Our target was a ShlB/FhaC/HecB family hemolysin secretion/activation protein from Enterobacterales, or possibly just one domain of it.

Target sequence: MPRSKFRRFSASASWFYPMTSTVYWLTAAWGQTTPDRLYASEQLSVGGQYSVRGLKEQYLSGNRGGYWRNELTWQWMTVPGVGAFSATGALDTGHVMRQKGITDGGTLTGASVGLELTGRRLSQALTLGMPLSYPDRLSPDKHVVYWQATVSL

The site lay along a target strand running from V144 to L153, flanked by strand residues L122, Q124 and L126 and by loops carrying Q49, Y50, K56, E57, R120 and R121. We began with a 91-residue minibinder.

Starting sequence: GLEADRAAARAFIAEARALPRPPAIDGEGVELIYRREYETEALGVTVTNEVFIYRDADGDDVFHLNQEPAVGNDPFFFALFDVLAEKAANN

Computed backbone of the complex, before any changes:
Amino acid sequence: MPRSKFRRFSASASWFYPMTSTVYWLTAAWGQTTPDRLYASEQLSVGGQYSVRGLKEQYLSGNRGGYWRNELTWQWMTVPGVGAFSATGALDTGHVMRQKGITDGGTLTGASVGLELTGRRLSQALTLGMPLSYPDRLSPDKHVVYWQATVSL
Amino acid sequence: GLEADRAAARAFIAEARALPRPPAIDGEGVELIYRREYETEALGVTVTNEVFIYRDADGDDVFHLNQEPAVGNDPFFFALFDVLAEKAANN
């Protein structure tokens, strides 16, 4: 039993499949649960670039749930000295369990398409996403646009 | 101006890279060193800007920048990216 901190348990799994030399499938799942009676600030979030694309960041939050992400990436061009250009389509779904007094929860499903430049030490991605399915009580924006970059030094 | 924002970005990068590191929990060299999230306003919408910094297993400092929606005009955020990209090209 933790002393004064709540405990949470999480698990993840992923699988990467190179369908061709330039087309890749990535599927990944992540889940979290916590013991009852803990009111923790470490809630999971579903919605956004890192969970269910097509919805804004942290669209649903709660103590228990998870998401399943699927990406199909086509690397259509590689330019020496610059990097690889890719297009990614994504289909993601996630669930936050309902918990009285904390969250009404729900299931979110979203899709996205994105473009990525992957260089040796610099990567950029621009992604357009849209919600496909969500609880009737919610009215998400019809589109979201994410930009991200990663630089290694 | 632009040079002031770039100077601030260089100072930020140097300060972030000098931060002390906690011991690796499981022997991995991947550690979150810094996270900052802040909001700005552009074109009548609220823009969320995020900067994550972690150190990977090879000892490299990895800067991850995120903006939603991708319409922001924050001069510091763009100066940071520009300086980081320049450093990566020289690395």

Nothing here was measured: the structures were predicted, and every statement about binding was inferred from them.

The binder's third strand paired with the target strand through backbone hydrogen bonds, while its second helix lay over W147, A149 and V151. A script chose the swaps, always applying them to the best design so far, which I'll call the parent sequence.

The first design was R17H+P69Y+F77L+A88E, and the takeaway was that predicted binding deteriorated sharply. The binder's R17 had rested on the target's L153 and F77 on W147, while P69 and A88 only grazed the target. No reliable complex emerged. Shrinking F77 may have uncovered the tryptophan, but no single swap could be blamed.

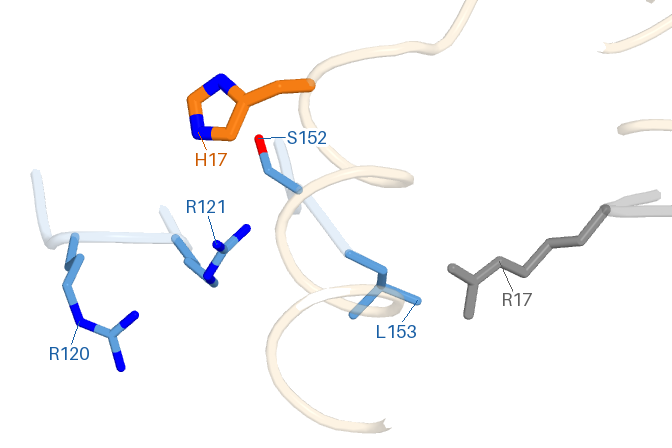
R17H overlaid on the parent's pose near target R121 and L153, with the old side chain gray, the new one orange and target residues blue. Dashes in these pictures mark polar contacts in a single prediction; the discussion ignores those that don't recur across predictions.

Against the parent sequence, L84I+A88I was predicted to make a far poorer binder. Both positions sat in the second helix, L84 against the target's V151 and A88 skimming the strand's end. The binder could no longer be placed with confidence. Isoleucine branches close to the backbone, which may have suited neither the helix nor the space available.

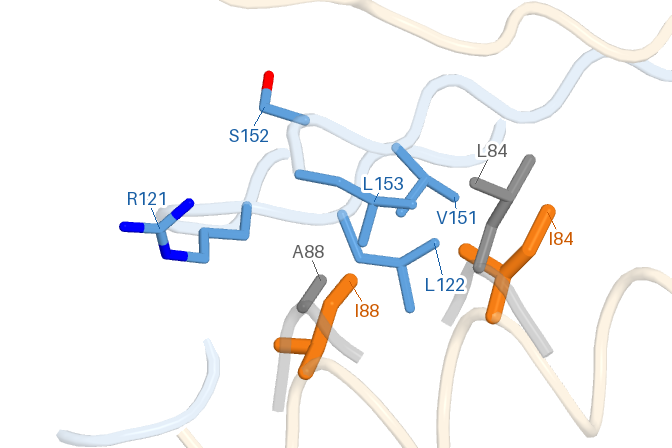
L84I and A88I beside target L122, V151 and L153.

In the D60Y+H64F variant, predicted recognition of the target improved. On the binder's third strand, position 60 traded a salt bridge with the target's R121 for a hydrogen bond to it and packing against R121 and L153. Position 64 gave up hydrogen bonds to target Y50 and T150 but stayed against Y50 and Q148, while the binder's E50 picked up a hydrogen bond to that tyrosine. A nonpolar ring plausibly suited this spot. Both swaps went forward.

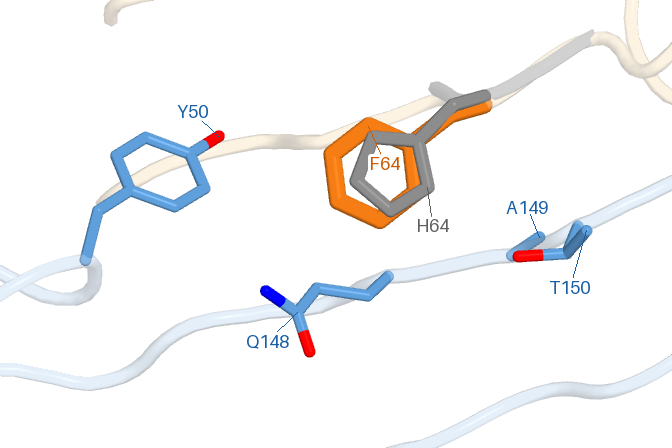
H64F among target Y50, Q148 and T150.

Next came R17N+F64Y+E68K+F81V, and the modelled hold on the target was much looser, with no dependable pose. The binder's F81 had covered target L122, Q124, W147 and A149, an area valine could hardly span. E68 had hydrogen-bonded to target Q49 and lain against K56, so lysine there risked repulsion. The swaps at 17 and 64 could also have contributed.

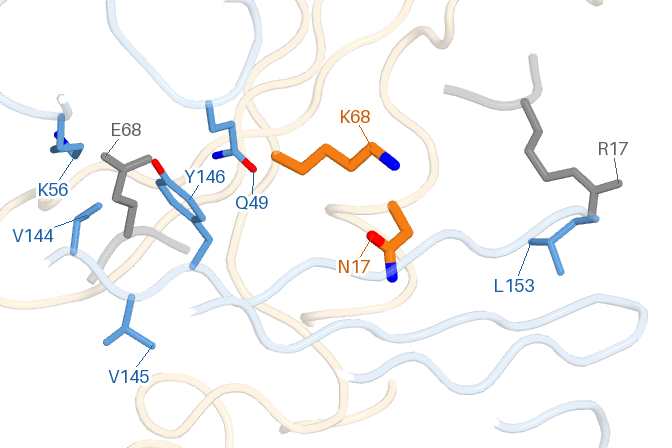
E68K and R17N overlaid on the parent's pose, with target Q49, K56, Y146 and L153.

For E68W+N91L, the computed result was a large setback. The binder's E68 had fitted against target K56, V144 and Y146, whereas the terminal N91 scarcely reached R121 and L153. Tryptophan may have been too bulky for that space, though there was no trustworthy structure to check.

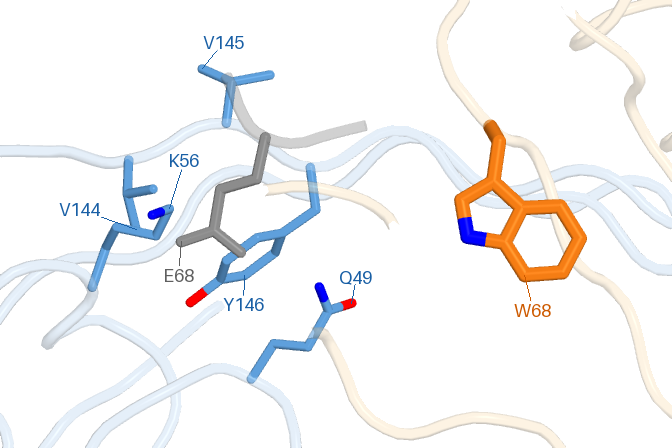
E68W overlaid on the parent's pose near target Q49, K56 and Y146.

With F64T+A88E, predicted binding fell steeply, and the pose became uncertain. Threonine removed the binder's ring from the target's Y50 and Q148, and glutamate put a long, charged side chain where a small alanine had faced V151 and L153. Either could have mattered.

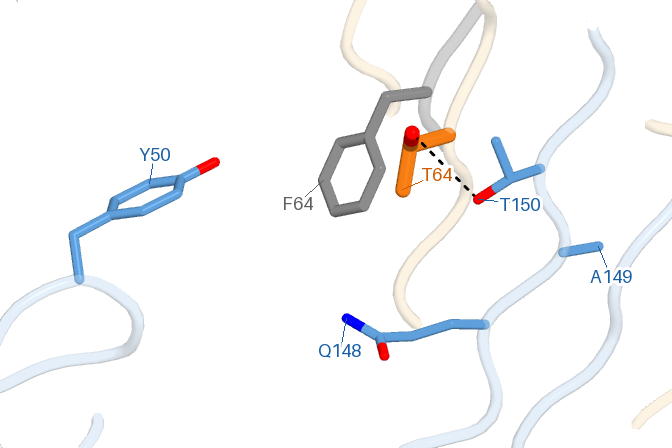
F64T beside target Y50, Q148 and T150.

D61I+A85M was expected to bind far more weakly than the parent sequence, and gave no convincing complex. The binder's D61 had bonded to target L153 through its backbone, which isoleucine could in principle also do, and A85 had just brushed L122. Those contacts did not explain the drop.

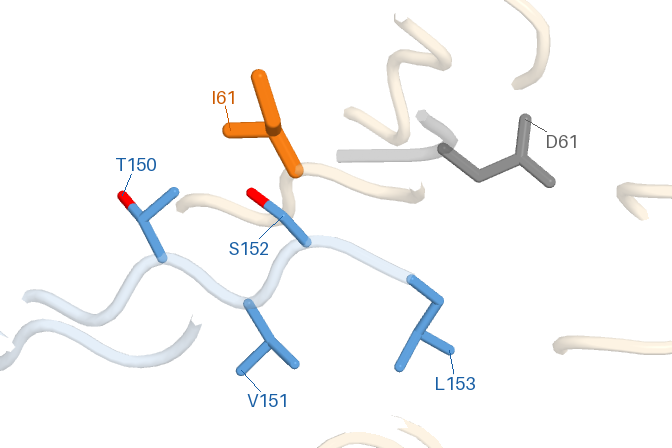
D61I overlaid on the parent's pose along target T150 to L153.

In the E50S+Y60W+L65I+F81L variant, computed recognition was much poorer. The binder's E50 had hydrogen-bonded to the target's Y50, and its Y60 had engaged R121. L65 and F81 had both pressed on target W147, so even these conservative swaps might together have spoiled the fit around it. With no settled pose, that remained an inference.

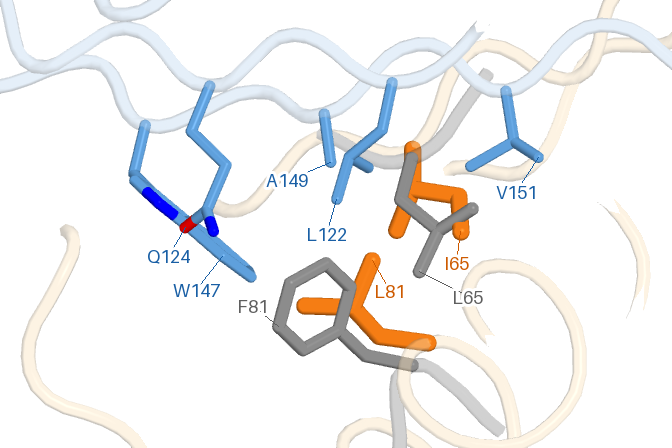
F81L and L65I with target L122, Q124, W147 and A149.

Then came A4E+N49D+Y60D+F64H, whose predicted grip was far looser, with no credible placement. Binder positions 4 and 49 had made no steady target contact. The other two swaps restored the starting residues, undoing the pair that had helped earlier, though the starting design had managed a pose with them.

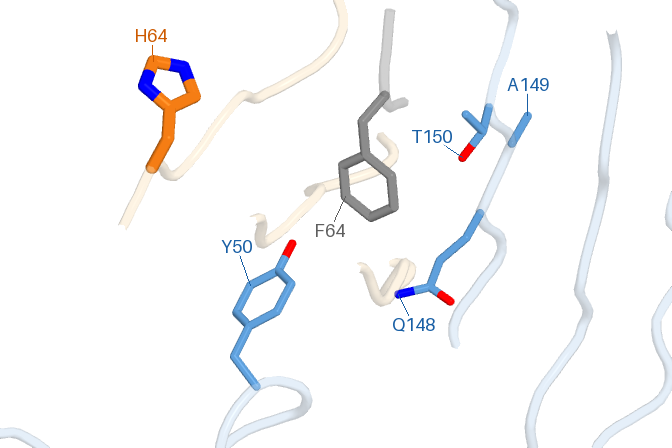
F64H overlaid on the parent's pose near target Y50, Q148 and T150.

L19E+N49D+N66S+K87E was a predicted improvement. Binder positions 19 and 49 stayed without steady contacts. On the third strand, S66 kept asparagine's hydrogen bond to target Q49 but no longer leaned on Q148, and neighboring L65 gained packing on A149. E87 lay against target L153, as lysine had. The smaller serine may have let the strands settle together, or added negative charge may have suited the target's basic residues. All four swaps were kept.

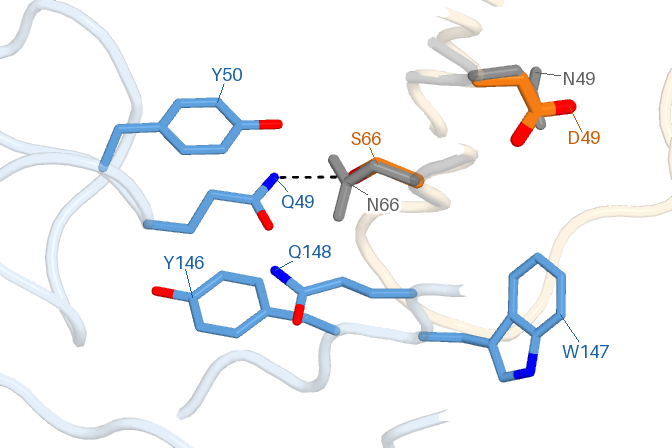
N66S and N49D with target Q49, Y50 and Q148.

The takeaway for Y60D+E68Y was that predicted binding improved. The binder's Y60 had been lying against target R121, S152 and L153; aspartate restored the salt bridge to R121 and still touched L153. At the strand's other end, Y68 lost glutamate's contact with target V144 but kept Y146, placing one aromatic residue against another. The binder's N91 also gained a backbone hydrogen bond to R120. Charge pairing and ring packing were both plausible contributors, and this became the parent sequence.

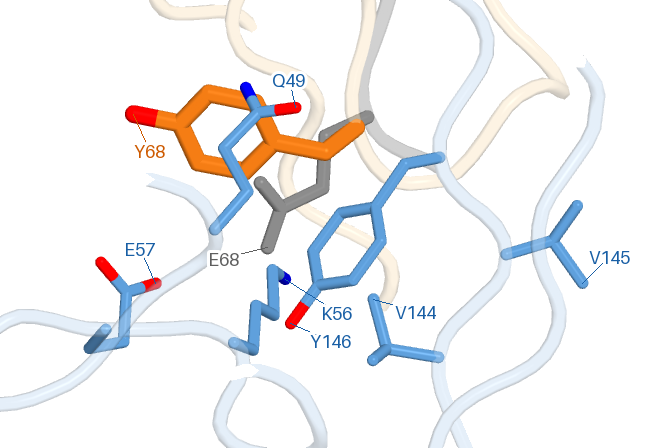
E68Y near target K56, E57, V144 and Y146.

Against that parent, D61E+F64W was predicted to make a poorer binder. E61 preserved the backbone bond to target L153. W64 kept Q148 but shifted from the target's Y50 to Q49, suggesting that the larger ring did not fit phenylalanine's place. The binder's D60 also lost L153, and new contacts with target S152 and K56 did not compensate.

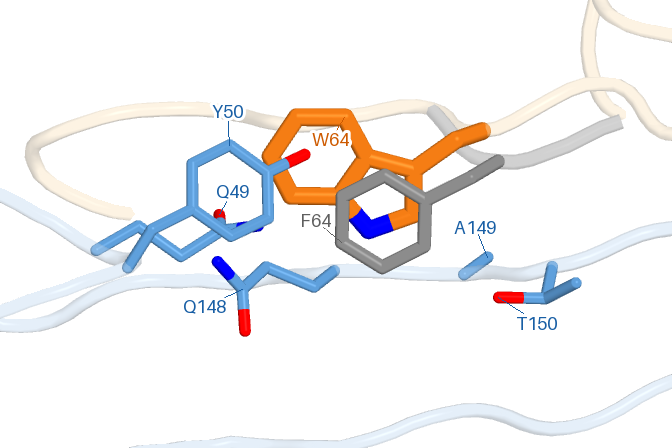
F64W among target Q49, Y50 and Q148.

In the R17H+F77Y variant, modelled recognition was far poorer, and no pose could be trusted. The binder's first helix had reached target L153 through R17, and its second had met W147 through F77. Histidine shortened that reach, while tyrosine brought a hydroxyl into largely nonpolar surroundings. R17H had now featured in two large drops, but never alone.

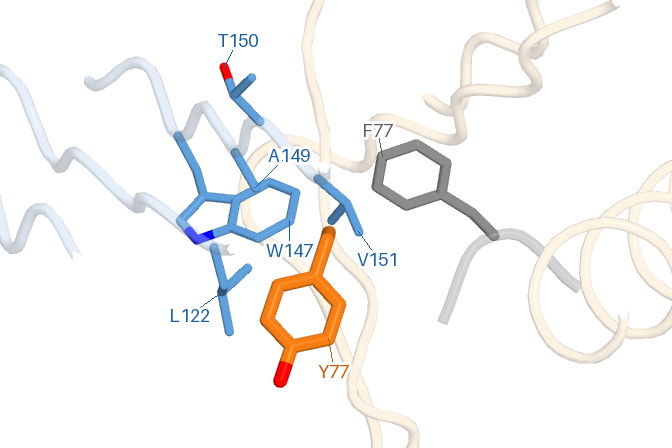
F77Y overlaid on the parent's pose near target L122, W147 and A149.

With D61E+A70D, the computed hold was looser. E61 again kept its backbone bond. In the loop after the binder's third strand, D70 still paired with and touched target V145, but exchanged alanine's contact with W147 for L126. A carboxylate probably sat poorly among those hydrophobic groups. Farther away, the binder's D60 lost both R121 and L153, and T46 lost a backbone bond to K56. Since D61E was shared with the other design in which D60 left L153, it too was suspect.

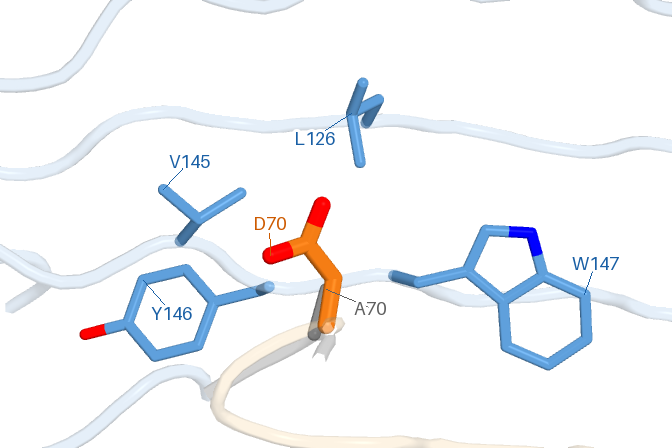
A70D beside target L126, V145 and W147.

R17Y+F81K amounted to a large predicted setback, leaving no reliable complex. Besides altering the binder's contact with target L153, it put a charge where F81 had covered L122, W147 and A149. Burying lysine there would likely be costly, although the two swaps could not be separated.

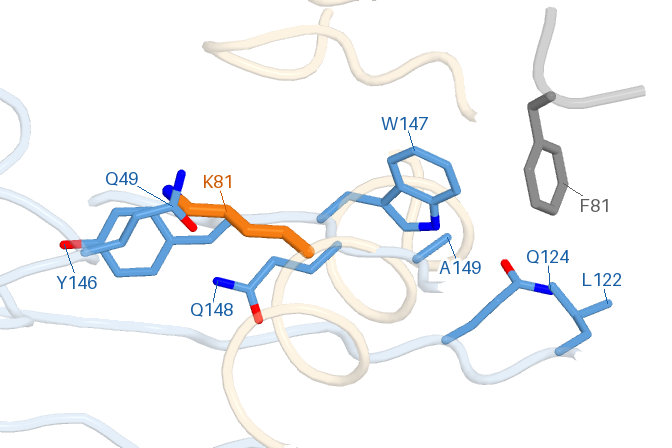
F81K overlaid on the parent's pose near target L122, Q124, W147 and A149.

For F63H+E87R, predicted binding deteriorated badly, and the placement was again uncertain. The binder's F63 had paired with the backbone of target V151 and, like E87, had rested on L153. Histidine offered that leucine a more polar partner. Charge alone was a weak explanation at 87, where lysine had earlier been accommodated.

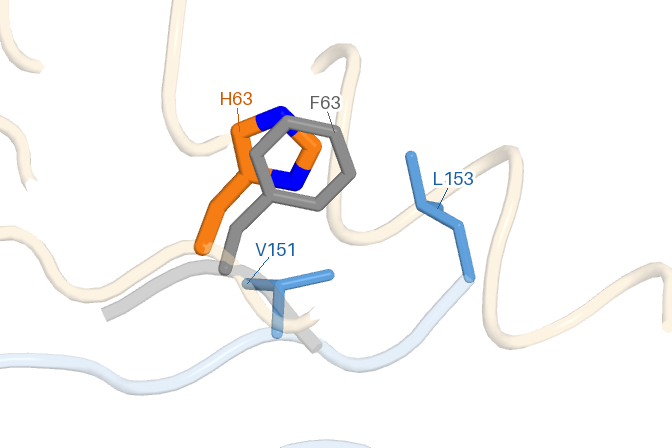
F63H beside target V151 and L153.

D60Y+E87V was predicted to bind less well than the parent sequence. V87 still met target L153, but Y60 gave up the salt bridge to R121 and hardly reached L153. The binder's hydrogen bonds from T46, E50 and N91 to target K56, Y50 and R120 also disappeared. Tyrosine at 60 had once been part of a gain, so its value may have depended on its neighbors, or that gain may have come from H64F.

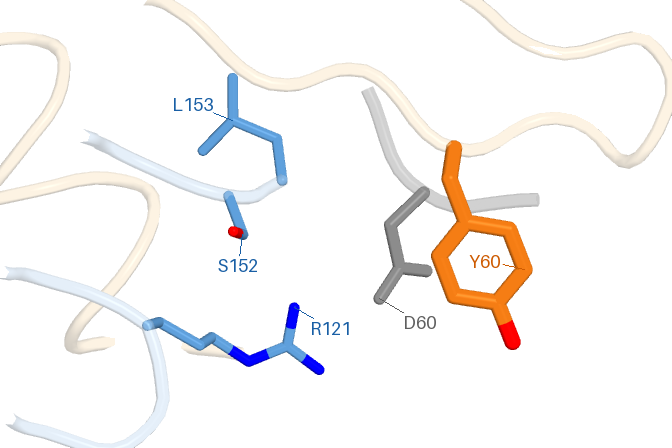
D60Y near target R121, S152 and L153.

The best design overall was therefore the one made by Y60D+E68Y. It differed from the start by L19E+N49D+H64F+N66S+E68Y+K87E, and was predicted to bind far better, with a confidently modelled interface.

Final sequence: GLEADRAAARAFIAEARAEPRPPAIDGEGVELIYRREYETEALGVTVTDEVFIYRDADGDDVFFLSQYPAVGNDPFFFALFDVLAEEAANN

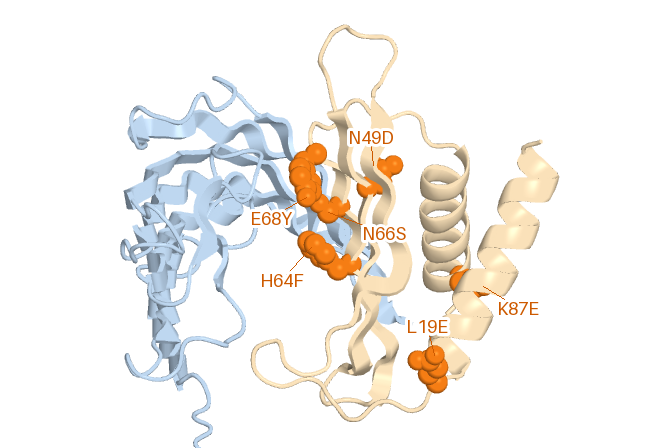
The final complex, with the target pale blue, the binder pale orange and side chains that differ from the start as orange spheres.

So what did this target want? The predictions favored a binder that extended its sheet, with positions 61, 63, 65, 67 and 70 bonding to the backbone of target L153, V151, A149, W147 and V145. Over that seam they favored nonpolar side chains: L65, A70, F77 and F81 around target W147, L84 on V151, and F63 on L153, with R17 and E87 alongside.

On the strand's other face, they favored phenylalanine at 64 against target Y50 and Q148, a small hydrogen-bonding residue at 66 for Q49, and tyrosine at 68 against Y146. Aspartate at 60 paired with target R121, and the binder's E50 bonded to Y50.

They disfavored smaller or more polar replacements in the nonpolar patch, tryptophan at 64 or 68, anything tried in place of R17 or D61, and larger residues at 88. Every swap came with others, so these preferences were read from combinations, and all awaited experiment.